Tuning a minibinder against an Empedobacter DUF4760 protein

The target is a DUF4760 domain-containing protein from Empedobacter.

Target sequence: MNFCFNDKFDYEKFVTEDERHRFFSEDKQALKILSNFDKISIALKHNILDEPVIFDYYNKYFIHFYNEYQYFIIERRQKSENPDLFLEFEKLARRWENELHNFKNIK

Starting binder: MDELLKQVEKLLVEVKKILEENKDKIDDDIEMILILIIKGAIIIAGGIKKLDKEGKFDEKSEKILEGIAEDLKELLEYLKKKIKAKKS

Predicted starting complex, target first:
């Protein structure tokens, strides 16, 4: 079954500081989005998904969420005593950020 | 394997339906986050379904799909709870 959501997710509306802070003041909700992105990252690592397609839709979300929540991730790794928590998400977000930076600088 | 994929597809239909029917009762910012989570689940399930057709479904695919099913169950319970709280 193919769910038909709106073609565009409004990244700018989603990433306002007030809306993010209110949503992620509940730790479980933050963990849900980070877990979802980590599963996407794992699926890409194992060639379940086509990376160019996923990159076109998710690159800004991954980079933004990693940069906003990197310290939340560090704290959760310490609390759970799991240094690998969200590691594939972190790796992919960093790689995509570097790729976008390098792409802009090639000119 | 087929049962797990059917379970995920059923959960996606149910979560999408309850969200669409009750979007006025859910904060706009929370709705946008939930849409992003649901979209991710749809994309992964679609990729796994494609791998299954190619005979490439494996234990890694199954584990990812089990995690998605678990996440969707939790999301469904969250939505039902939020909708009940808003009725009063």
């Amino acid at each position: 079954m193919n769910f038909c959501f709106n073609d565009k997710f409004d990244y700018e509306k989603f990433v306002t500081e007030d809306e993010r802070h209110r949503f992620f003041s509940e730790d479980k909700q933050a963990l849900k989005i980070l877990s979802n992105f980590d599963k996407i990252s794992i699926a890409l690592k194992h060639n379940i998904l086509d990376e160019p397609v996923i990159f076109d839709y998710y690159n800004k979300y991954f980079i933004h969420f990693y940069n906003e929540y990197q310290y939340f991730i560090i704290e959760r790794r310490q609390k759970s005593e799991n240094p690998d928590l969200f590691l594939e998400f972190e790796k992919l977000a960093r790689r995509w950020e570097n790729e976008l930076h390098n792409f802009k600088n090639i000119k | 394997m087929d049962e797990l994929l059917k379970q995920v597809e059923k959960l996606l239909v149910e979560v999408k339906k309850i969200l669409e029917e009750n979007k006025d009762k859910i904060d706009d910012d929370i709705e946008m986050i939930l849409i992003l989570i649901i979209k991710g689940a749809i994309i992964i399930a679609g990729g796994i379904k494609k791998l299954d057709k190619e005979g490439k479904f494996d234990e890694k695919s199954e584990k990812i799909l089990e995690g998605i099913a678990e996440d969707l169950k939790e999301l469904l319970e969250y939505l039902k709870k939020k909708i009940k709280a808003k009725k009063s």

All structures and binding effects described here are computed predictions, not measurements.

Problem: What does K16L/I38V do to the starting binder, our first baseline?

Solution: Predicted binding is about the same, so the baseline stays. On binder helix 1, leucine meets target Phe3 just as Lys16 did. On helix 2, position 38 makes no lasting contact either way.

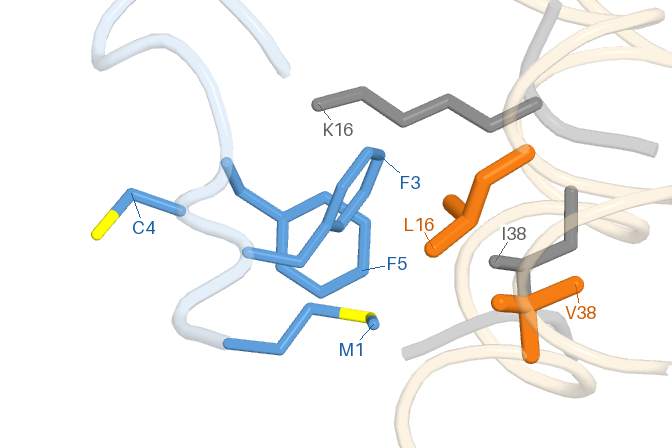
K16L/I38V near target Phe3 and Phe5, with old side chains gray, new ones orange and target residues blue. Each close-up shows one of several predicted models, with close polar atoms joined by dashes; the text goes by what most predictions agree on, which may be fewer bonds.

Problem: How does K39Y/E74R fare?

Solution: It is predicted to bind worse and is dropped. Binder Lys39 lay against target Tyr57, while Glu74, on helix 3, grazed target Lys32. Arginine might repel that lysine, but the mutant cannot be placed reliably.

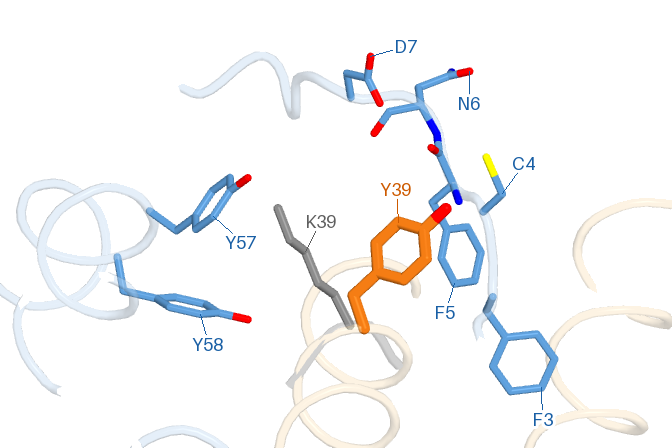
K39Y overlaid on the earlier pose, near target Phe5, Tyr57 and Tyr58.

Problem: What about K81F/I83E, near the end of helix 3?

Solution: This pair is predicted to bind far better and becomes the baseline. Neither position touches the target consistently before or after. The binder shifts, its Met32 leaving target Phe9 and its Ile33 leaving target Phe23, but the contacts do not explain the gain.

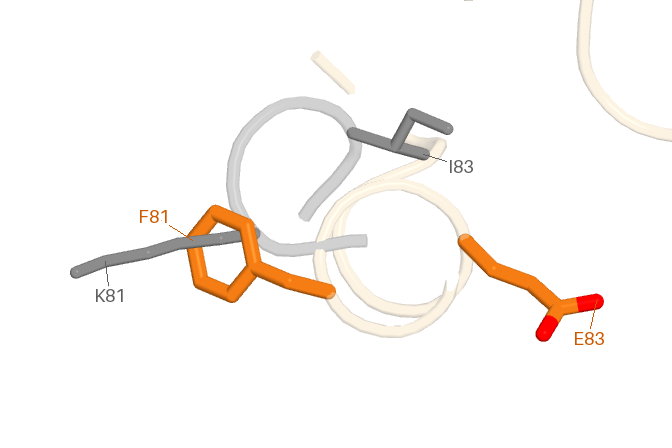
K81F/I83E, with no target residue close enough to draw.

Problem: What happens with three new aromatic rings, I35Y/G47F/I64F?

Solution: They are predicted to diminish binding sharply and are discarded. Binder Ile35 had no regular partner, Gly47 skimmed target Ile48 and Leu49, and Ile64 rested on target Ile42 and Ala43. Crowding is plausible, though there is no trustworthy pose to check.

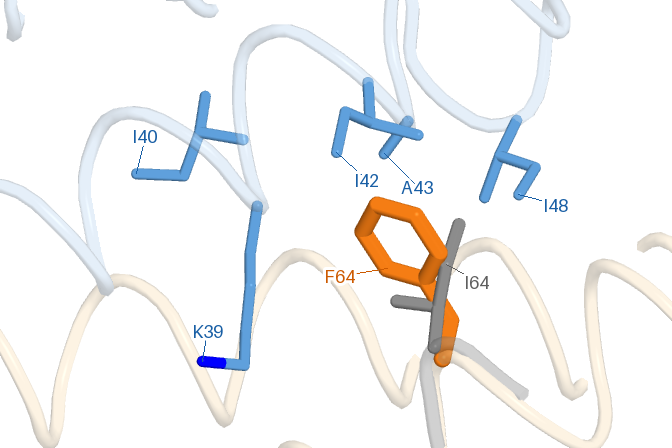
I64F overlaid on the earlier pose, near target Ile42 and Ala43.

Problem: Does I64L alone matter?

Solution: It is predicted to boost binding greatly and joins the baseline. On helix 3, leucine keeps isoleucine's contacts with target Ile42 and Ala43 and adds target Lys39. Branching farther from the backbone may fit this patch better, and it generally suits a helix. The binder also repositions, bringing Asp27 and Asp29 into salt bridges with target Arg20, and Ile30 against that same arginine.

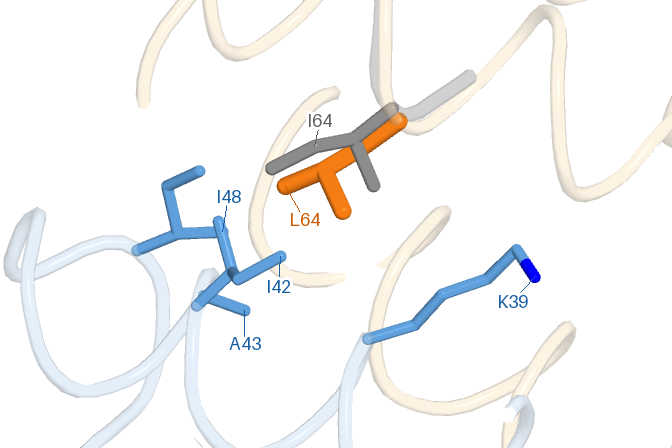
I64L near target Lys39, Ile42 and Ala43, with the old binder overlaid on the new pose.

Problem: Where does D27E/D28P/K60V lead?

Solution: The mutant is predicted to bind better, and all three mutations carry forward. In the binder's loop, the longer Glu27 keeps the salt bridge to target Arg20 and now also lies against it. Val60 takes over lysine's contact with target His46. Pro28 has no stable partner but may stiffen the start of helix 2. The gain, which cannot be assigned to one mutation, comes despite lost contacts with target Gln29 and Glu19.

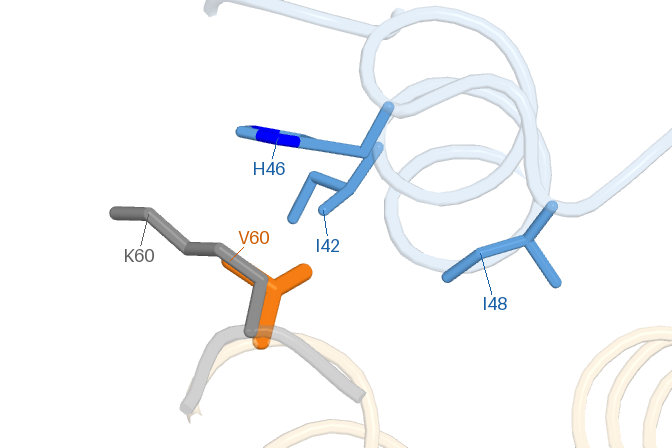
K60V near target Ile42, His46 and Ile48.

Problem: What is the effect of K25Y/I26V/I33V?

Solution: Predicted binding holds level, and the baseline stands. Binder positions 25 and 26 stay out of the interface. On helix 2, the shorter Val33 still reaches target Gln29 and Ile33 but loses Lys32. Elsewhere, a salt bridge forms to target Lys32 as one to Arg22 disappears.

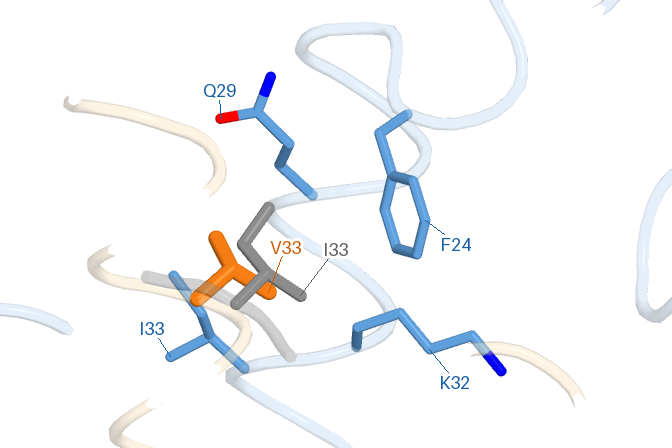
I33V near target Gln29, Lys32 and Ile33.

Problem: How does L36I/E74D/F81M compare?

Solution: It is predicted to bind worse and is set aside. Binder position 36 trades target Phe37 and a backbone hydrogen bond to Asn36 for packing against Phe5, Ile33 and Asn36. Asp74 preserves the salt bridge to target Lys32. The baseline's Phe81 has by now settled against target Thr16 and Glu19, and methionine loses both. That may contribute, as may the shifted pose's missing bridge from Glu27 to target Arg20.

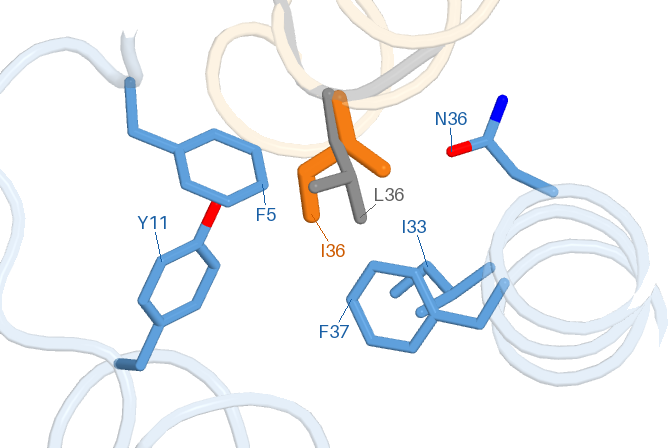
L36I near target Phe5, Asn36 and Phe37, with the old binder overlaid on the new pose.

Problem: What comes of Y78F/F81I on helix 3?

Solution: These mutations are predicted to diminish binding and are not kept. The binder moves, with position 78 leaving target Phe23 and Phe24, and position 81 leaving target Thr16 and Glu19. The tyrosine's hydroxyl, the ring at 81 or both may help seat this end of the helix.

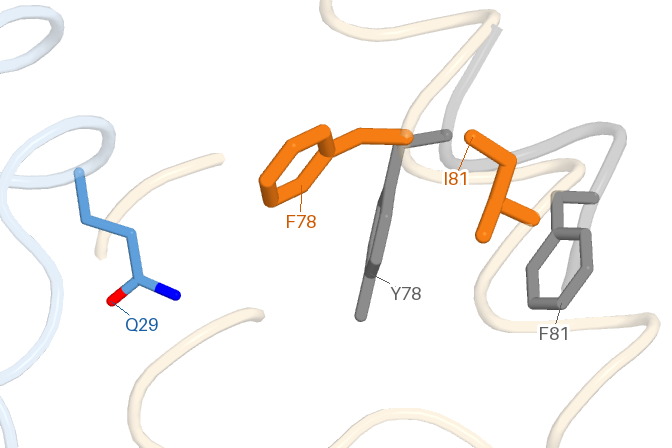
Y78F/F81I with target Gln29, the old binder overlaid on the new pose.

Problem: Does I68E/E77M change anything?

Solution: Binding is predicted to be similar, so the baseline remains. On helix 3, Glu68 leans on target Lys39, which isoleucine only brushed. Met77 gives up the salt bridge to target Arg22 but stays against Phe23. A new bridge from binder Lys82 to target Glu19 may compensate.

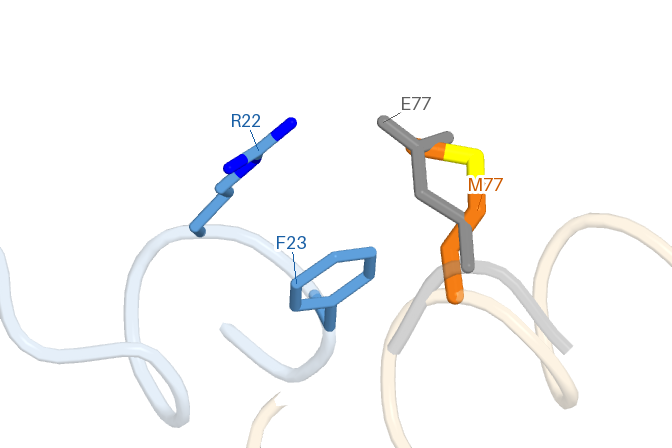
E77M near target Arg22 and Phe23.

Problem: And I68Q/E77Y, at the same positions?

Solution: This version is predicted to bind worse and is dropped. Gln68, like isoleucine, hardly reaches target Lys39, while Tyr77 loses both target Arg22 and Phe23. As the pose changes, binder Tyr78 also leaves Phe23, and Leu34 leaves target Phe24. Comparison with Met77 suggests that covering this aromatic patch matters more than the salt bridge.

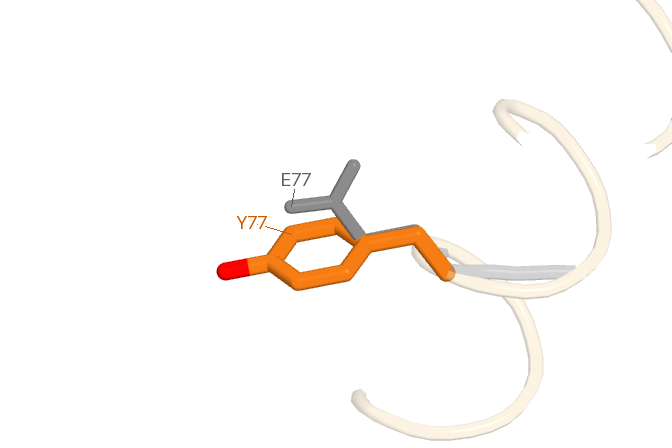
E77Y, with the old binder overlaid on the new pose and no target residue close enough to draw.

Problem: How does helix 2 respond to L36N/I37V/K39R?

Solution: Predicted binding is essentially unchanged, and the mutant is not adopted. Binder Asn36 loses target Phe37 but retains the backbone hydrogen bond to target Asn36, and the smaller Val37 draws back from target Lys32. Arg39 adds a hydrogen bond to its contact with target Tyr57, perhaps offsetting these losses. Binder Glu77 also leaves target Arg22 and Phe23, so its contacts seem dispensable.

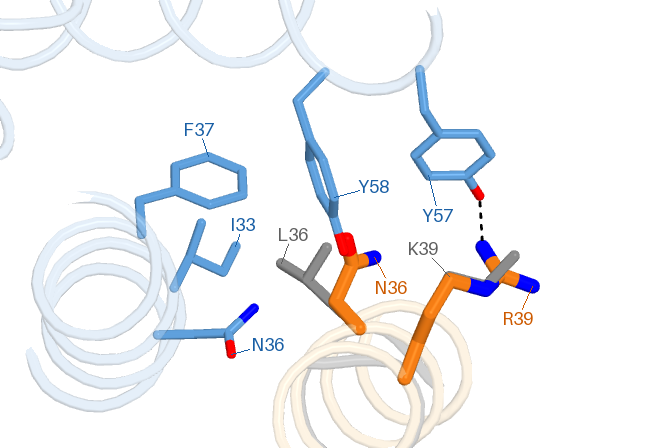
L36N/K39R near target Asn36, Phe37 and Tyr57.

Problem: What does G47M/L64I do?

Solution: The pair is predicted to bind far worse and is rejected. Met47 presses on target Leu49, which glycine only skimmed, while binder Ile43 loses that contact. Ile64 keeps target Ile42 and Ala43 but misses Lys39. Undoing the earlier I64L gain is a likely cause, though methionine may share the blame.

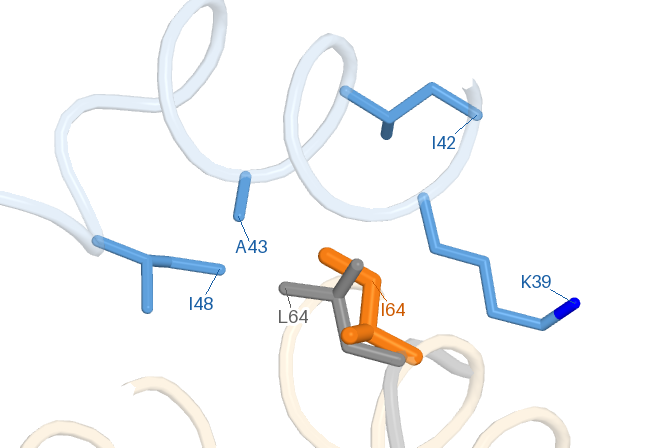
L64I near target Lys39, Ile42 and Ala43, with the old binder overlaid on the new pose.

Problem: What follows from I44Q/S61G/K82I?

Solution: It is predicted to diminish binding greatly, leaving the baseline in place. Gln44 still meets target Lys39 and Ile40, but puts a polar amide where a hydrocarbon sat. Gly61 grazes target Ile48 as serine did, yet may loosen helix 3. Position 82 loses its faint touch on target Thr16, and Glu27 its bridge to target Arg20. Any of these could contribute.

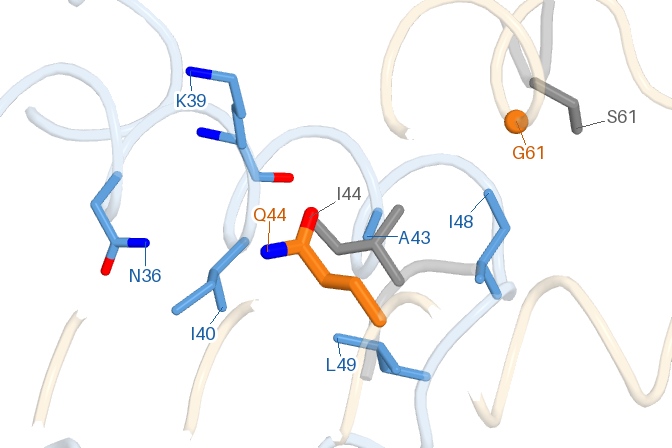
I44Q/S61G near target Lys39, Ile40 and Ile48.

Problem: How does G40H/V60S/E77R turn out?

Solution: This mutant is predicted to bind far worse and is discarded. Where Gly40 on helix 2 made only light contact, histidine meets target Asn36, Phe37, Ile40 and Tyr58, hydrogen bonding to Tyr58 and the Asn36 backbone. Ser60 stays against target His46. However, the binder shifts and loses contacts with target Phe24, while Arg77 leaves target Arg22 and Phe23. Histidine's bulk or repulsion between the arginines may outweigh the added contacts.

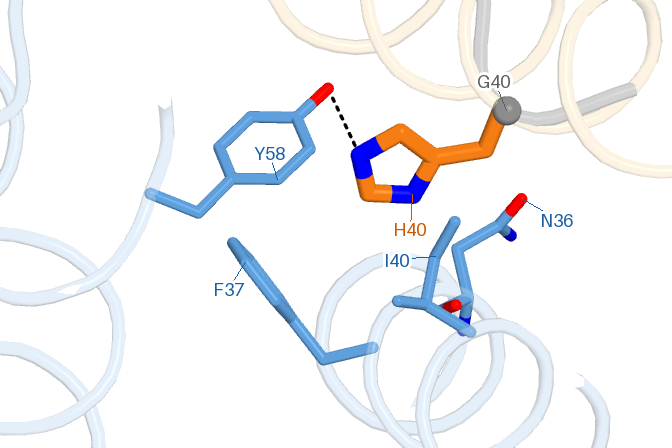
G40H near target Asn36, Phe37, Ile40 and Tyr58, with the old binder overlaid on the new pose.

Problem: What about I30V/I33F/I43K along helix 2?

Solution: The trio is predicted to diminish binding and is not kept. In an altered pose, Val30 loses target Arg20 and Phe24, Phe33 exchanges target Lys32 and Ile33 for Phe65, and Lys43 swaps target Leu49 for Ile54. The isoleucines probably fit better, and a charge at 43 may be costly among hydrophobic neighbors.

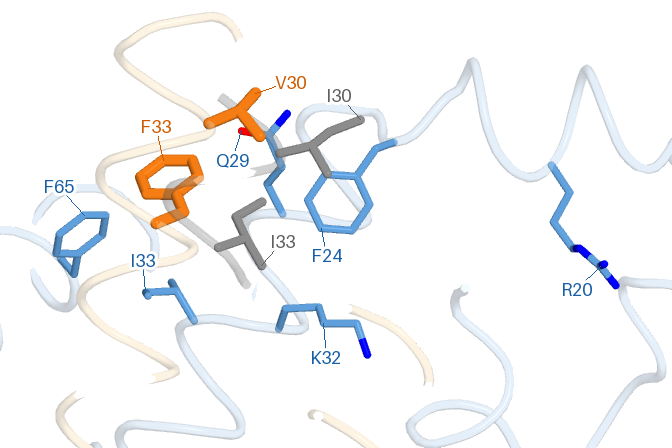
I30V/I33F near target Arg20, Phe24, Gln29 and Phe65.

The best design overall carries D27E/D28P/K60V/I64L/K81F/I83E and is predicted to bind far better than the start.

Final binder: MDELLKQVEKLLVEVKKILEENKDKIEPDIEMILILIIKGAIIIAGGIKKLDKEGKFDEVSEKLLEGIAEDLKELLEYLKFKEKAKKS

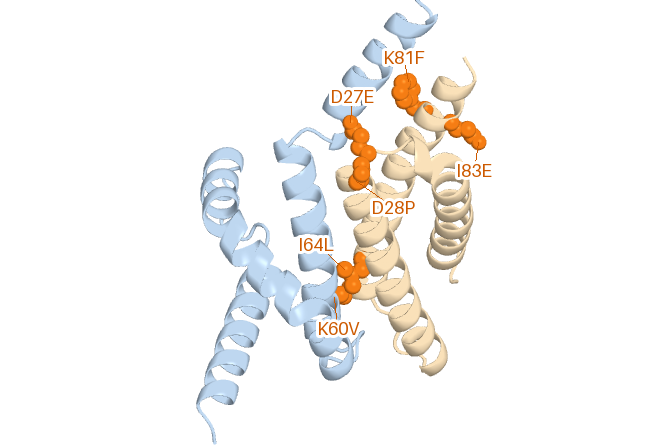
The final complex, with the target pale blue, the binder pale orange and side chains that differ from the start as orange spheres.

The predictions favor a hydrophobic face on binder helix 2: Ile30 and Leu34 against target Phe24, Ile43 against target Leu49 and Tyr58, and Ile44 against target Lys39 and Ile40. On helix 3, the clearest preference is leucine over isoleucine at 64, the only mutation tested alone. Aromatic Tyr78 and Phe81 extend the interface over target Phe23, Phe24, Thr16 and Glu19.

Around that core, the models favor acidic side chains facing the target's positive charges: binder Glu27 and Asp29 at Arg20, Asp71 at Lys39, and Glu74 at Lys32. Binder positions 33, 36, 39, 68 and 77 tolerate some substitutions. Bulk at Gly40 or Gly47, polar residues at 43 or 44, arginine at 74 or 77, and loss of the ring at 81 look best avoided, although each is predicted to diminish binding in a mutant that carries other mutations too.